# Mutating a minibinder against thiamine pyrimidine synthase

The starting design is a three-helix minibinder of 65 residues, modelled against bacterial thiamine pyrimidine synthase. Every structure and effect described here comes from computation, and none is measured.

Target: MKILPLILSCLFALAGCGEQPAPQPAGGLPKVRLALNWFPEAEHGGFYAAQVHGYFQEQGVEVEILAGGPDAPVIQRVATGAVEFGVTNADDVLNARAQQAPVVALLAPYQTNPRCIMVHASAGITKIDQLRNLTIGLSQRPAFSHYLRKKFPLTGVQIVPYPGNVTQFLMDPRFAQQAYIFSEPFIARKQGADPQVLMVSDIGFNPYASVLIATEQTITQHPEMVQAMVRASAAGWTHYVRESGPTDQHLHALNPEMDLDLLAYGAEQSRLLVLAADQPLGSMTLERWQTLLQQMQDAELIEAGTVKAEEAFTTRFLP

Starting design: MSRLEEIIEEAKKIFGYLLAYVGLDEEEIEEFFEAVREFFGLSDDEYEELVEALEEVKEGFEARN

Here is the predicted structure of the unmutated complex.
């Protein structure tokens, strides 16, 4: 069916004055901007919880959270100073540093990466190394995809573009696809499918996700602002994984595609991925950054010798 | 911001939303580009600029997902 009526409705409904920078009031709390890497979803829940529950104000900063999307050049906006802070994933931080952008990770809410492959349970596949004789909707540009395709033979697998929805999965028992644990599997299950989730972290590729970043210059010149941002964000993530209701309402208002039941499910799954039994919330270790760097070099995504893992993050501001 | 820049920025937002939450195949992507051109009456040069910007959005979607 042609999508023209949908396109015209979207153009009319969203057509208007271009987004203007928010006016900055004279005086008051220091204002900072946090650029997201995607549309507002559960994966940003702790940052929005910090806003909803006043944790930024308690730390003496006023934060404008800027929604992202496919055209969200977070690294560029942070590196050029267009915004003070950004949200990205650890593999993006390493890529950015390989391109000589001086961004540094400050807080890593997701200790376990939410990315997965979903297959039908009827396929009898329960581990990623068992993937064979399937069609898989899989984007080929992301680091996890390069790592997966280099590490495993994927015998008889046909890779097609990730479709951005679950329609083909629902129609074809031999179709698998990439997903985030808190999104596509829930949606598919609601529509009567029985998805089996294969976490990419189970094969050892586990970049920190929803990582808070700033430039080296921002850290050096404004360490008290960075401290306030990290402390408030950590409090927000702590609150979000314990109780998400007001944050879910806020996220739904910002992004109507995020139904409240999907957001509640995402918060519950995020509790499992954010909280680690032996790690403080948002923590980072050199060992994990070194492992990721080696994996990206082995996948030929980063040339050896161009990035130092110890420079990609700091624990200085962590509670 | 010029009229064309405003059109492109709005088209990028809509296109990104469609990629992320509707899913578009290649034919539907072409239909979106043509619909924007027809709706706003873009010249050939303006249309080329639109297509270039929207292809960057598609690349961002693929890199992120």
């Amino acid at each position: 069916m042609k999508i023209l009526p949908l396109i015209l409705s979207c153009l009319f409904a969203l057509a208007g004055c271009g987004e203007q920078p928010a006016p900055q009031p004279a005086g008051g709390l220091p204002k900072v901007r946090l650029a997201l890497n995607w549309f507002p979803e559960a994966e940003h829940g702790g940052f929005y919880a910090a806003q909803v529950h006043g944790y930024f104000q308690e730390q003496g900063v006023e934060v404008e959270i800027l929604a992202g999307g496919p055209d969200a050049p977070v690294i560029q906006r942070v590196a050029t100073g267009a915004v003070e802070f950004g949200v990205t994933n650890a593999d993006d931080v390493l890529n950015a540093r390989a391109q000589q952008a001086p961004v540094v990770a400050l807080l890593a809410p997701y200790q376990t990466n939410p990315r997965c492959i979903m297959v039908h349970a009827s396929a009898g596949i329960t581990k990623i190394d068992q993937l064979r004789n399937l069609t898989i909707g899989l984007s080929q540009r992301p680091a996890f995809s390069h790592y997966l395709r280099k590490k495993f033979p994927l015998t008889g697998v046909q890779i097609v573009p990730y479709p951005g929805n679950v329609t083909q999965f629902l129609m074809d028992p031999r179709f698998a696809q990439q997903a985030y644990i808190f999104s596509e599997p829930f949606i598919a299950r609601k529509q009567g499918a029985d998805p089996q989730v294969l976490m990419v972290s189970d094969i050892g590729f586990n970049p920190y996700a929803s990582v808070l970043i700033a430039t080296e210059q921002t850290i050096t010149q404004h360490p008290e602002m960075v401290q306030a941002m990290v402390r408030a964000s950590a409090a927000g993530w702590t609150h979000y994984v314990r109780e998400s209701g007001p944050t879910d309402q806020h996220l739904h208002a910002l992004n109507p595609e995020m139904d409240l039941d999907l957001l509640a499910y995402g918060a519950e799954q995020s509790r499992l991925l954010v909280l680690a039994a032996d790690q403080p919330l948002g923590s980072m270790t050199l060992e994990r950054w070194q492992t990721l760097l080696q994996q990206m070099q082995d996948a030929e995504l980063i040339e050896a010798g161009t990035v130092k893992a110890e420079e990609a993050f700091t624990t200085r501001f962590l509670p | 911001m010029s009229r064309l820049e405003e059109i492109i920025e709005e088209a990028k937002k809509i296109f990104g939303y469609l990629l992320a939450y509707v899913g578009l195949d290649e034919e539907e992507i072409e239909e979106f580009f043509e619909a924007v051109r027809e709706f706003f009456g873009l010249s050939d040069d303006e249309y080329e600029e639109l297509v270039e910007a929207l292809e960057e959005v598609k690349e961002g979607f693929e890199a992120r997902n």

Binder helices 1 and 2 lie along the target's hydrophobic N-terminal helix. Helix 1 also reaches the target's loops, with binder Y21 against target F39 and binder K12 paired with target D71. At the binder's far end, F61, R64 and N65 gather around target W38. Each new design is compared with the working design, the best so far.

## Design 1: E10A, V22I, F39I

How should E10A, V22I and F39I together rank against the working design in binding?

Prediction: about level.

Binder position 10 moves from target A15 to L14. Binder I22 keeps valine's contact with target L6 and its backbone hydrogen bond to N165. Binder I39 reaches target L11, whereas the phenylalanine has no consistent partner. These hydrophobic adjustments bring no net gain, and the starting design stays.

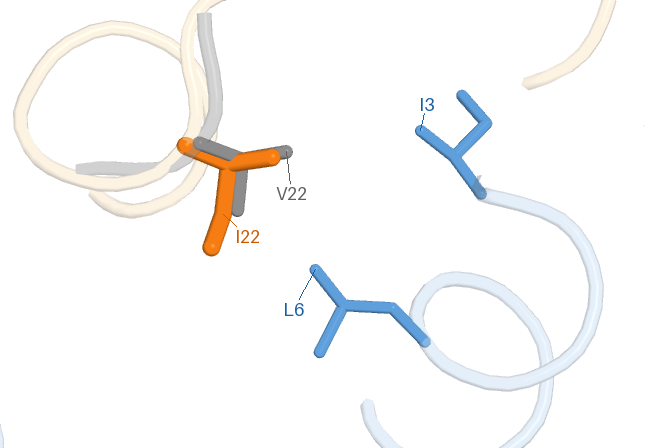
Binder V22I beside target I3 and L6, with the old side chain gray, the new one orange and target residues blue. The close-ups each come from a single predicted structure, whose polar contacts are dashed; the discussion ignores those that don't recur across predictions.

## Design 2: E31P, F32Y, E59D

Would the binder bind better or worse after E31P, F32Y and E59D?

Prediction: worse, with its placement uncertain.

In the working design, binder E31 forms a salt bridge with target K2, F32 rests against target I7, and E59 grazes target R141. Proline removes a charge and may distort helix 2, while tyrosine brings a hydroxyl to a hydrophobic contact. Either could matter, and all three mutations are dropped.

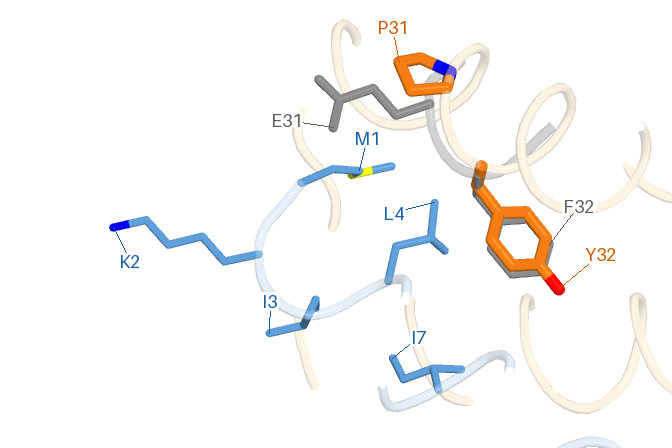
Binder E31P and F32Y near target M1, K2, I3, L4 and I7.

## Design 3: F39I

Would F39I alone make the binder better?

Prediction: probably not; binding looks unchanged.

The isoleucine in binder helix 2 meets target L8, giving this position a steady contact it otherwise lacks. A new hydrophobic contact evidently need not improve a design, and F39I is not kept here.

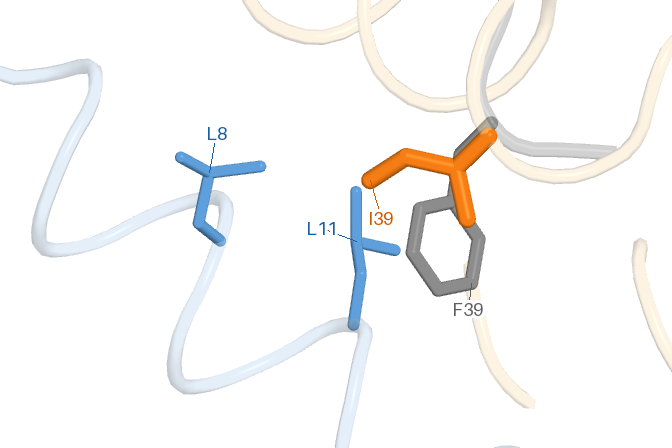
Binder F39I beside target L8 and L11.

## Design 4: K12H, F39G, R64W

If the working design acquires K12H, F39G and R64W, which way would binding move?

Prediction: sharply downward, with no reliable bound arrangement.

The mutations remove the charges behind binder K12's salt bridge to target D71 and binder R64's to target E43. Glycine at 39 may also loosen binder helix 2. These possible costs cannot be separated, and the set is discarded.

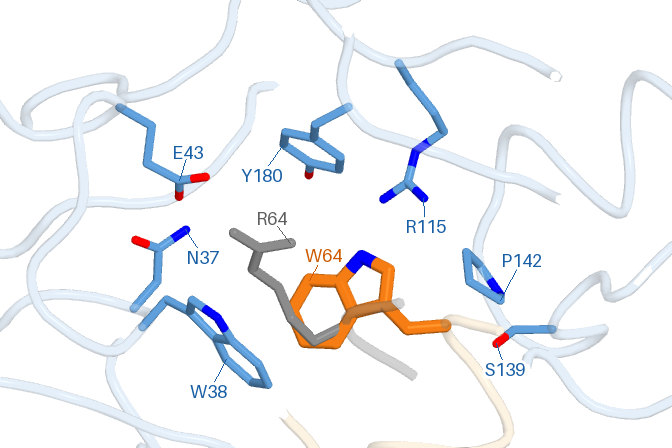
Binder R64W, laid onto the earlier design's pose, among target W38, E43, R115 and Y180.

## Design 5: V22Y, G23V, G60D

In what direction, if any, would V22Y, G23V and G60D move binding?

Prediction: far downward, leaving the binder's position unresolved.

Binder V22 originally touches target L6 and bonds through its backbone to N165. Binder G23 skims target P163 and N165, and G60 skims target P70. All three replacements are larger, so crowding is plausible, as is strain in the loop that loses its glycine. None is kept.

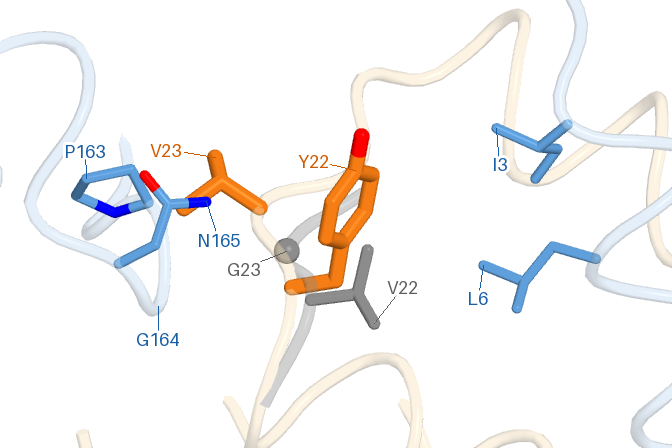
Binder V22Y and G23V, laid onto the earlier design's pose, near target L6, P163 and N165.

## Design 6: Y17T, L18I, E28R

Do Y17T, L18I and E28R strengthen the binder's hold?

Prediction: no, it gets much weaker, and the docking is uncertain.

Before mutation, binder Y17 lies against target E257, L18 against target L6, and E28 against target I3. Threonine and isoleucine branch close to the backbone and may unsettle helix 1, while arginine reverses a charge on helix 2. The working design stands.

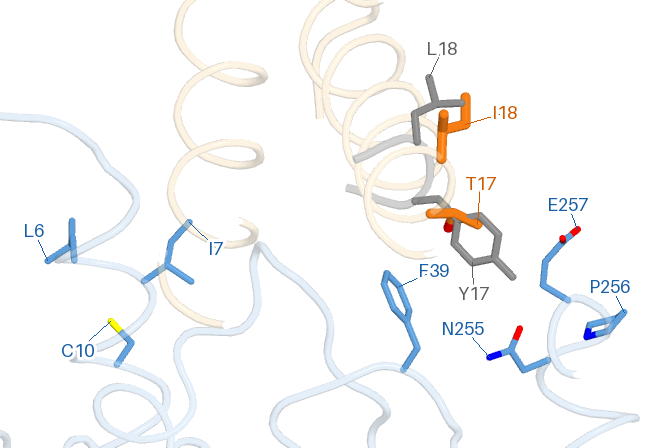
Binder Y17T and L18I near target L6, C10, F39 and E257.

## Design 7: Y21L, F32Y, F39Q

Where should Y21L, F32Y and F39Q place the binder relative to the working design?

Prediction: far below it, with no trustworthy fit.

Binder Y21 nestles among target F39, E257 and M258 and hydrogen-bonds to E41 and N255. Leucine cannot supply those side-chain bonds. The other mutations add polarity near the target's hydrophobic helix, and F32Y also appears in design 2, so Y21L is only one suspect. All are rejected.

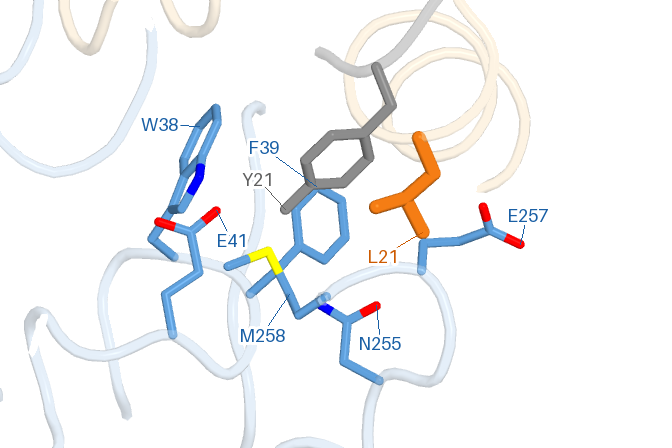
Binder Y21L among target F39, E41, N255, E257 and M258.

## Design 8: R64Y

Would binding be better or worse after R64Y?

Prediction: better.

Binder R64 pairs with target E43 but also sits near the positive charge of target R115. Tyrosine keeps the contacts with target W38 and Y180, replaces the salt bridge with a hydrogen bond to E43, and bonds through its backbone to R115 and Y180. Relief of repulsion with the polar link preserved may explain the gain. Binder F39 also picks up target F12. R64Y enters the working design.

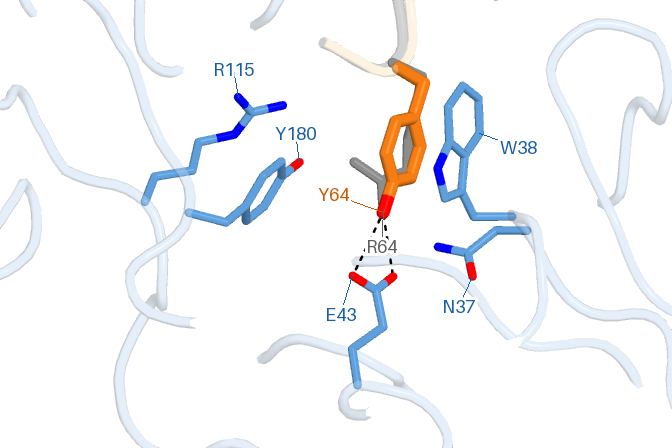
Binder R64Y among target N37, W38, E43, R115 and Y180.

## Design 9: Y17F, F61Y, Y64L

Would Y17F, F61Y and Y64L improve the binder?

Prediction: probably not; binding looks much worse.

Binder F17 still touches target E257 but loses the hydrogen bond that Y17 now makes to it. Binder Y61 retains target W38, P70 and Y162. Binder L64 keeps target W38 but gives up E43 and Y180, and binder N65 loses a backbone bond to target R115. The missing polar links are a likely cost, and the set is dropped.

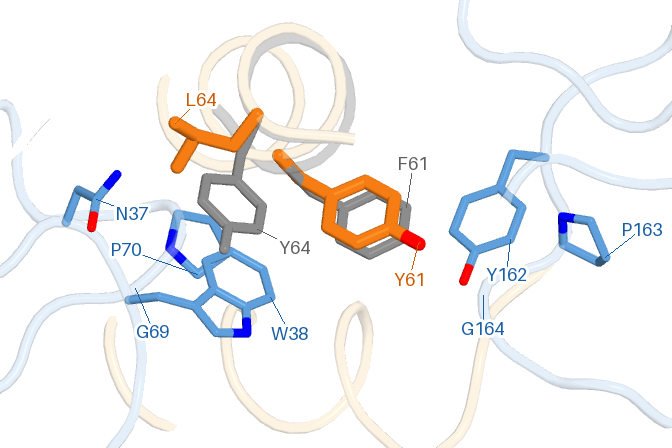
Binder Y64L and F61Y near target W38, P70 and Y162.

## Design 10: Y64K

Suppose the working design takes on Y64K alone: where would binding go?

Prediction: downward, most likely.

Binder K64 forms a salt bridge with target E43 and still hydrogen-bonds to Y180, but the ring's close fit against Y180 is gone. In this arrangement, the salt bridge apparently does not repay that loss. Tyrosine stays.

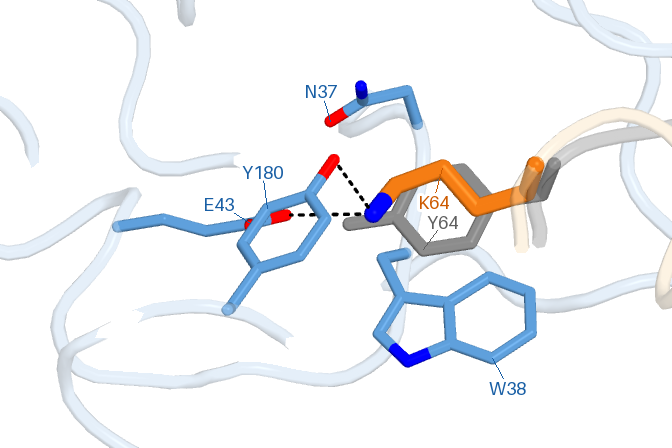
Binder Y64K beside target N37, W38, E43 and Y180.

## Design 11: Y17K, Y64K, N65V

Which way, if any, would Y17K, Y64K and N65V shift binding?

Prediction: upward.

Binder K64 now leaves target E43, lies against W38 and P70, and hydrogen-bonds to the backbone of N37, G69 and A72. Backbone carbonyls are natural partners for lysine's ammonium group. Binder K17 trades target E257 for F39. Binder V65 keeps target R115, Q178 and Y162 but releases S139, which binder E62 takes up while forming a salt bridge with target R141.

Since Y64K alone is unfavorable, the turnaround depends on Y17K, N65V or both, perhaps by letting the lysine settle differently. All three carry forward.

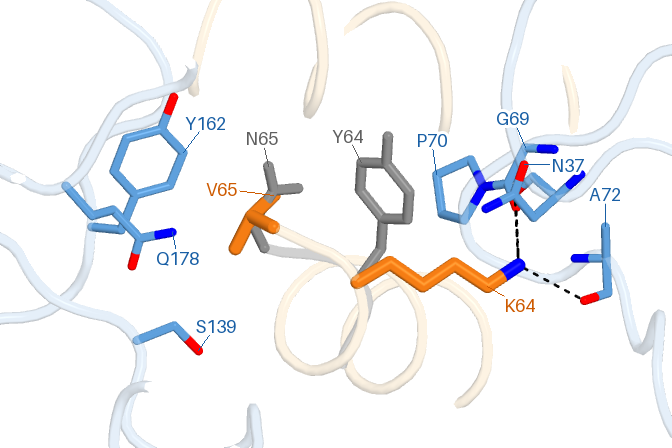
Binder Y64K and N65V near target N37, G69, P70, A72, Y162 and Q178.

## Design 12: I14Y, E62F, A63D

Do I14Y, E62F and A63D tighten the binder's grip?

Prediction: no, it weakens.

Binder Y14 keeps isoleucine's partners, target C10 and L14. Binder F62 retains target S139 and R141 but loses the salt bridge to R141, which binder D63 takes over. The relocated charge or the bulkier rings may fit less well, though the contacts do not settle why. None is kept.

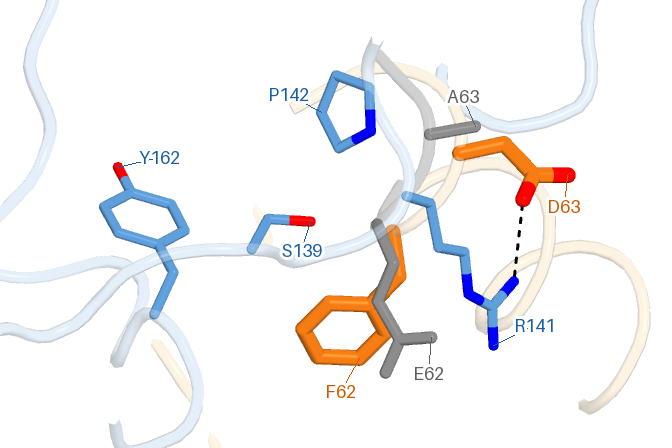
Binder E62F and A63D near target S139, R141, P142 and Y162.

## Design 13: E10F, L19V, A35V

How should E10F, L19V and A35V rank against the working design?

Prediction: far below it.

Binder F10 meets target L11 where glutamate grazes L14, and binder V35 adds target L4 to alanine's contact with I7. Binder V19 loses leucine's faint touch on target G164. Farther away, binder E62 lets go of target S139 and its close fit against R141. Extra bulk along the target's helix may shift the whole binder, and the mutations are discarded.

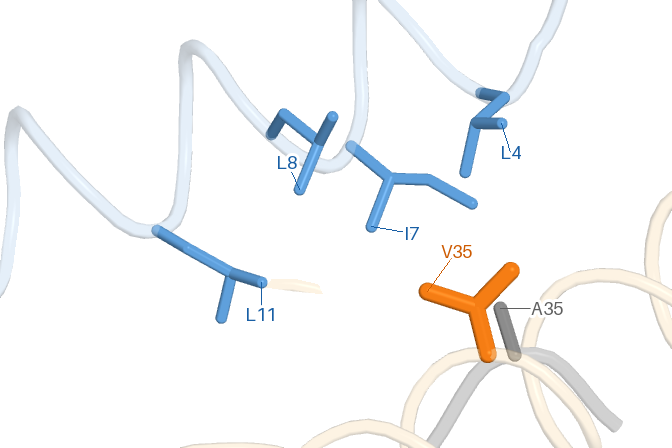
Binder A35V beside target L4, I7, L8 and L11.

## Design 14: K13Y, F39I, F61Y

Would the binder bind better or worse with K13Y, F39I and F61Y?

Prediction: better.

Binder K13 has no stable partner at this stage, while Y13 brings a ring against target F39. Binder position 39 moves from target L11 to L8, and Y61 keeps target W38, P70 and Y162. Binder K17 gains a hydrogen bond to target N255, and K64 gains one to the backbone of target P70.

The new aromatic contact is an appealing explanation, but it is not isolated. F39I is neutral on its own only in the earlier background. All three join the working design.

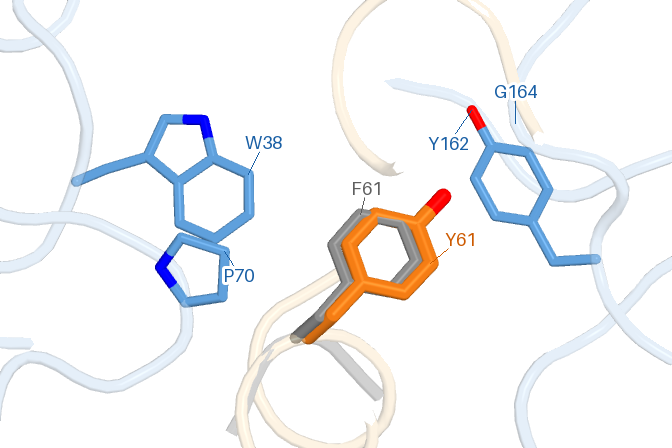
Binder F61Y among target W38, P70, Y162 and G164.

## Design 15: Y13M, K64W, V65L

Would Y13M, K64W and V65L make a better binder?

Prediction: probably not; binding looks far worse.

Binder M13 leaves target F39 and only brushes A15. Binder W64 lies against target N37, W38 and Y180 but forfeits lysine's bonds to the backbone of N37, G69, P70 and A72. Binder L65 adds target S139, while Y61 loses target Y162. Added bulk seems a poor substitute for the lost ring contact and hydrogen bonds, so the set is dropped.

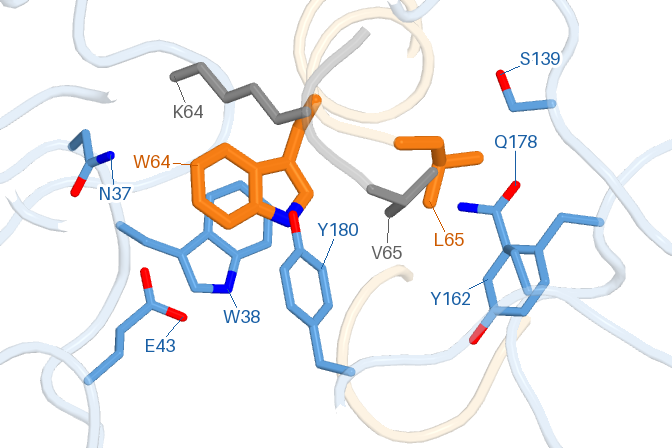
Binder K64W and V65L near target N37, W38, S139, Y162 and Y180.

## Design 16: V22P, V57L, K64Y

If the working design gains V22P, V57L and K64Y, which way would binding move?

Prediction: steeply downward, with no dependable placement.

Proline may disturb binder V22's backbone bond to target N165, and leucine enlarges binder V57 against target P70 and D71. Tyrosine is unlikely to reproduce binder K64's bonds to the target backbone, although it is favorable in design 8. The cause remains open, and none is kept.

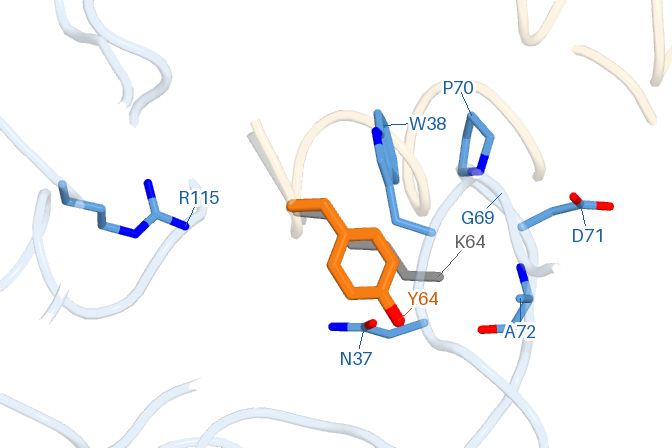
Binder K64Y, laid onto the earlier design's pose, near target N37, W38, G69, P70 and A72.

## The resulting design

Design 14 is the best overall, carrying K13Y, Y17K, F39I, F61Y, R64K and N65V relative to the start. It is predicted to bind far better than the starting design, with a confidently modelled interface.

Final design: MSRLEEIIEEAKYIFGKLLAYVGLDEEEIEEFFEAVREIFGLSDDEYEELVEALEEVKEGYEAKV

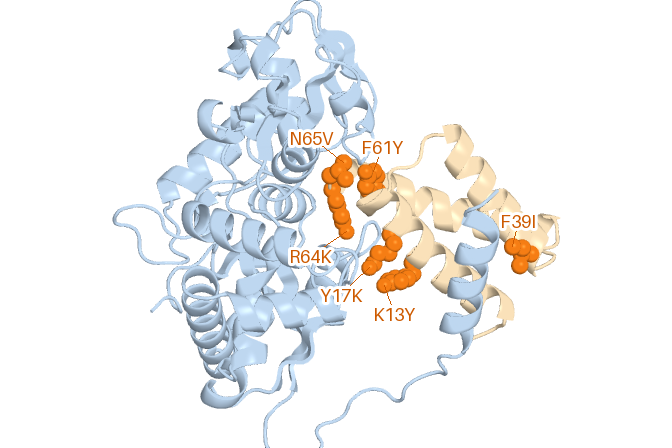
The whole final complex, with the target pale blue, the binder pale orange and side chains that differ from the start as orange spheres.

## What the predictions favor

Around target W38, the predictions favor an aromatic ring at binder 61 and a side chain at binder 64 that combines close contact with hydrogen bonding. Tyrosine serves at 64 in the starting background. Lysine is preferred when it accompanies binder K17 and V65 and reaches the target backbone at N37 and G69 to A72.

Around target F39, the favored design places binder Y13, K17, A20 and Y21, with Y21 also bonding to target E41 and N255. It keeps binder K12 opposite target D71 and binder E62 beside target R141. Hydrophobic binder residues I14, F32, V36, I39 and F40 cover the target's N-terminal helix, though added contacts there do not reliably help.

The predictions discourage tryptophan or leucine at binder 64, loss of Y21, tyrosine at 32, prolines at 22 or 31, and larger replacements for G23 and G60. Each of these warnings comes from combined mutations, so they mark risks rather than individually established effects.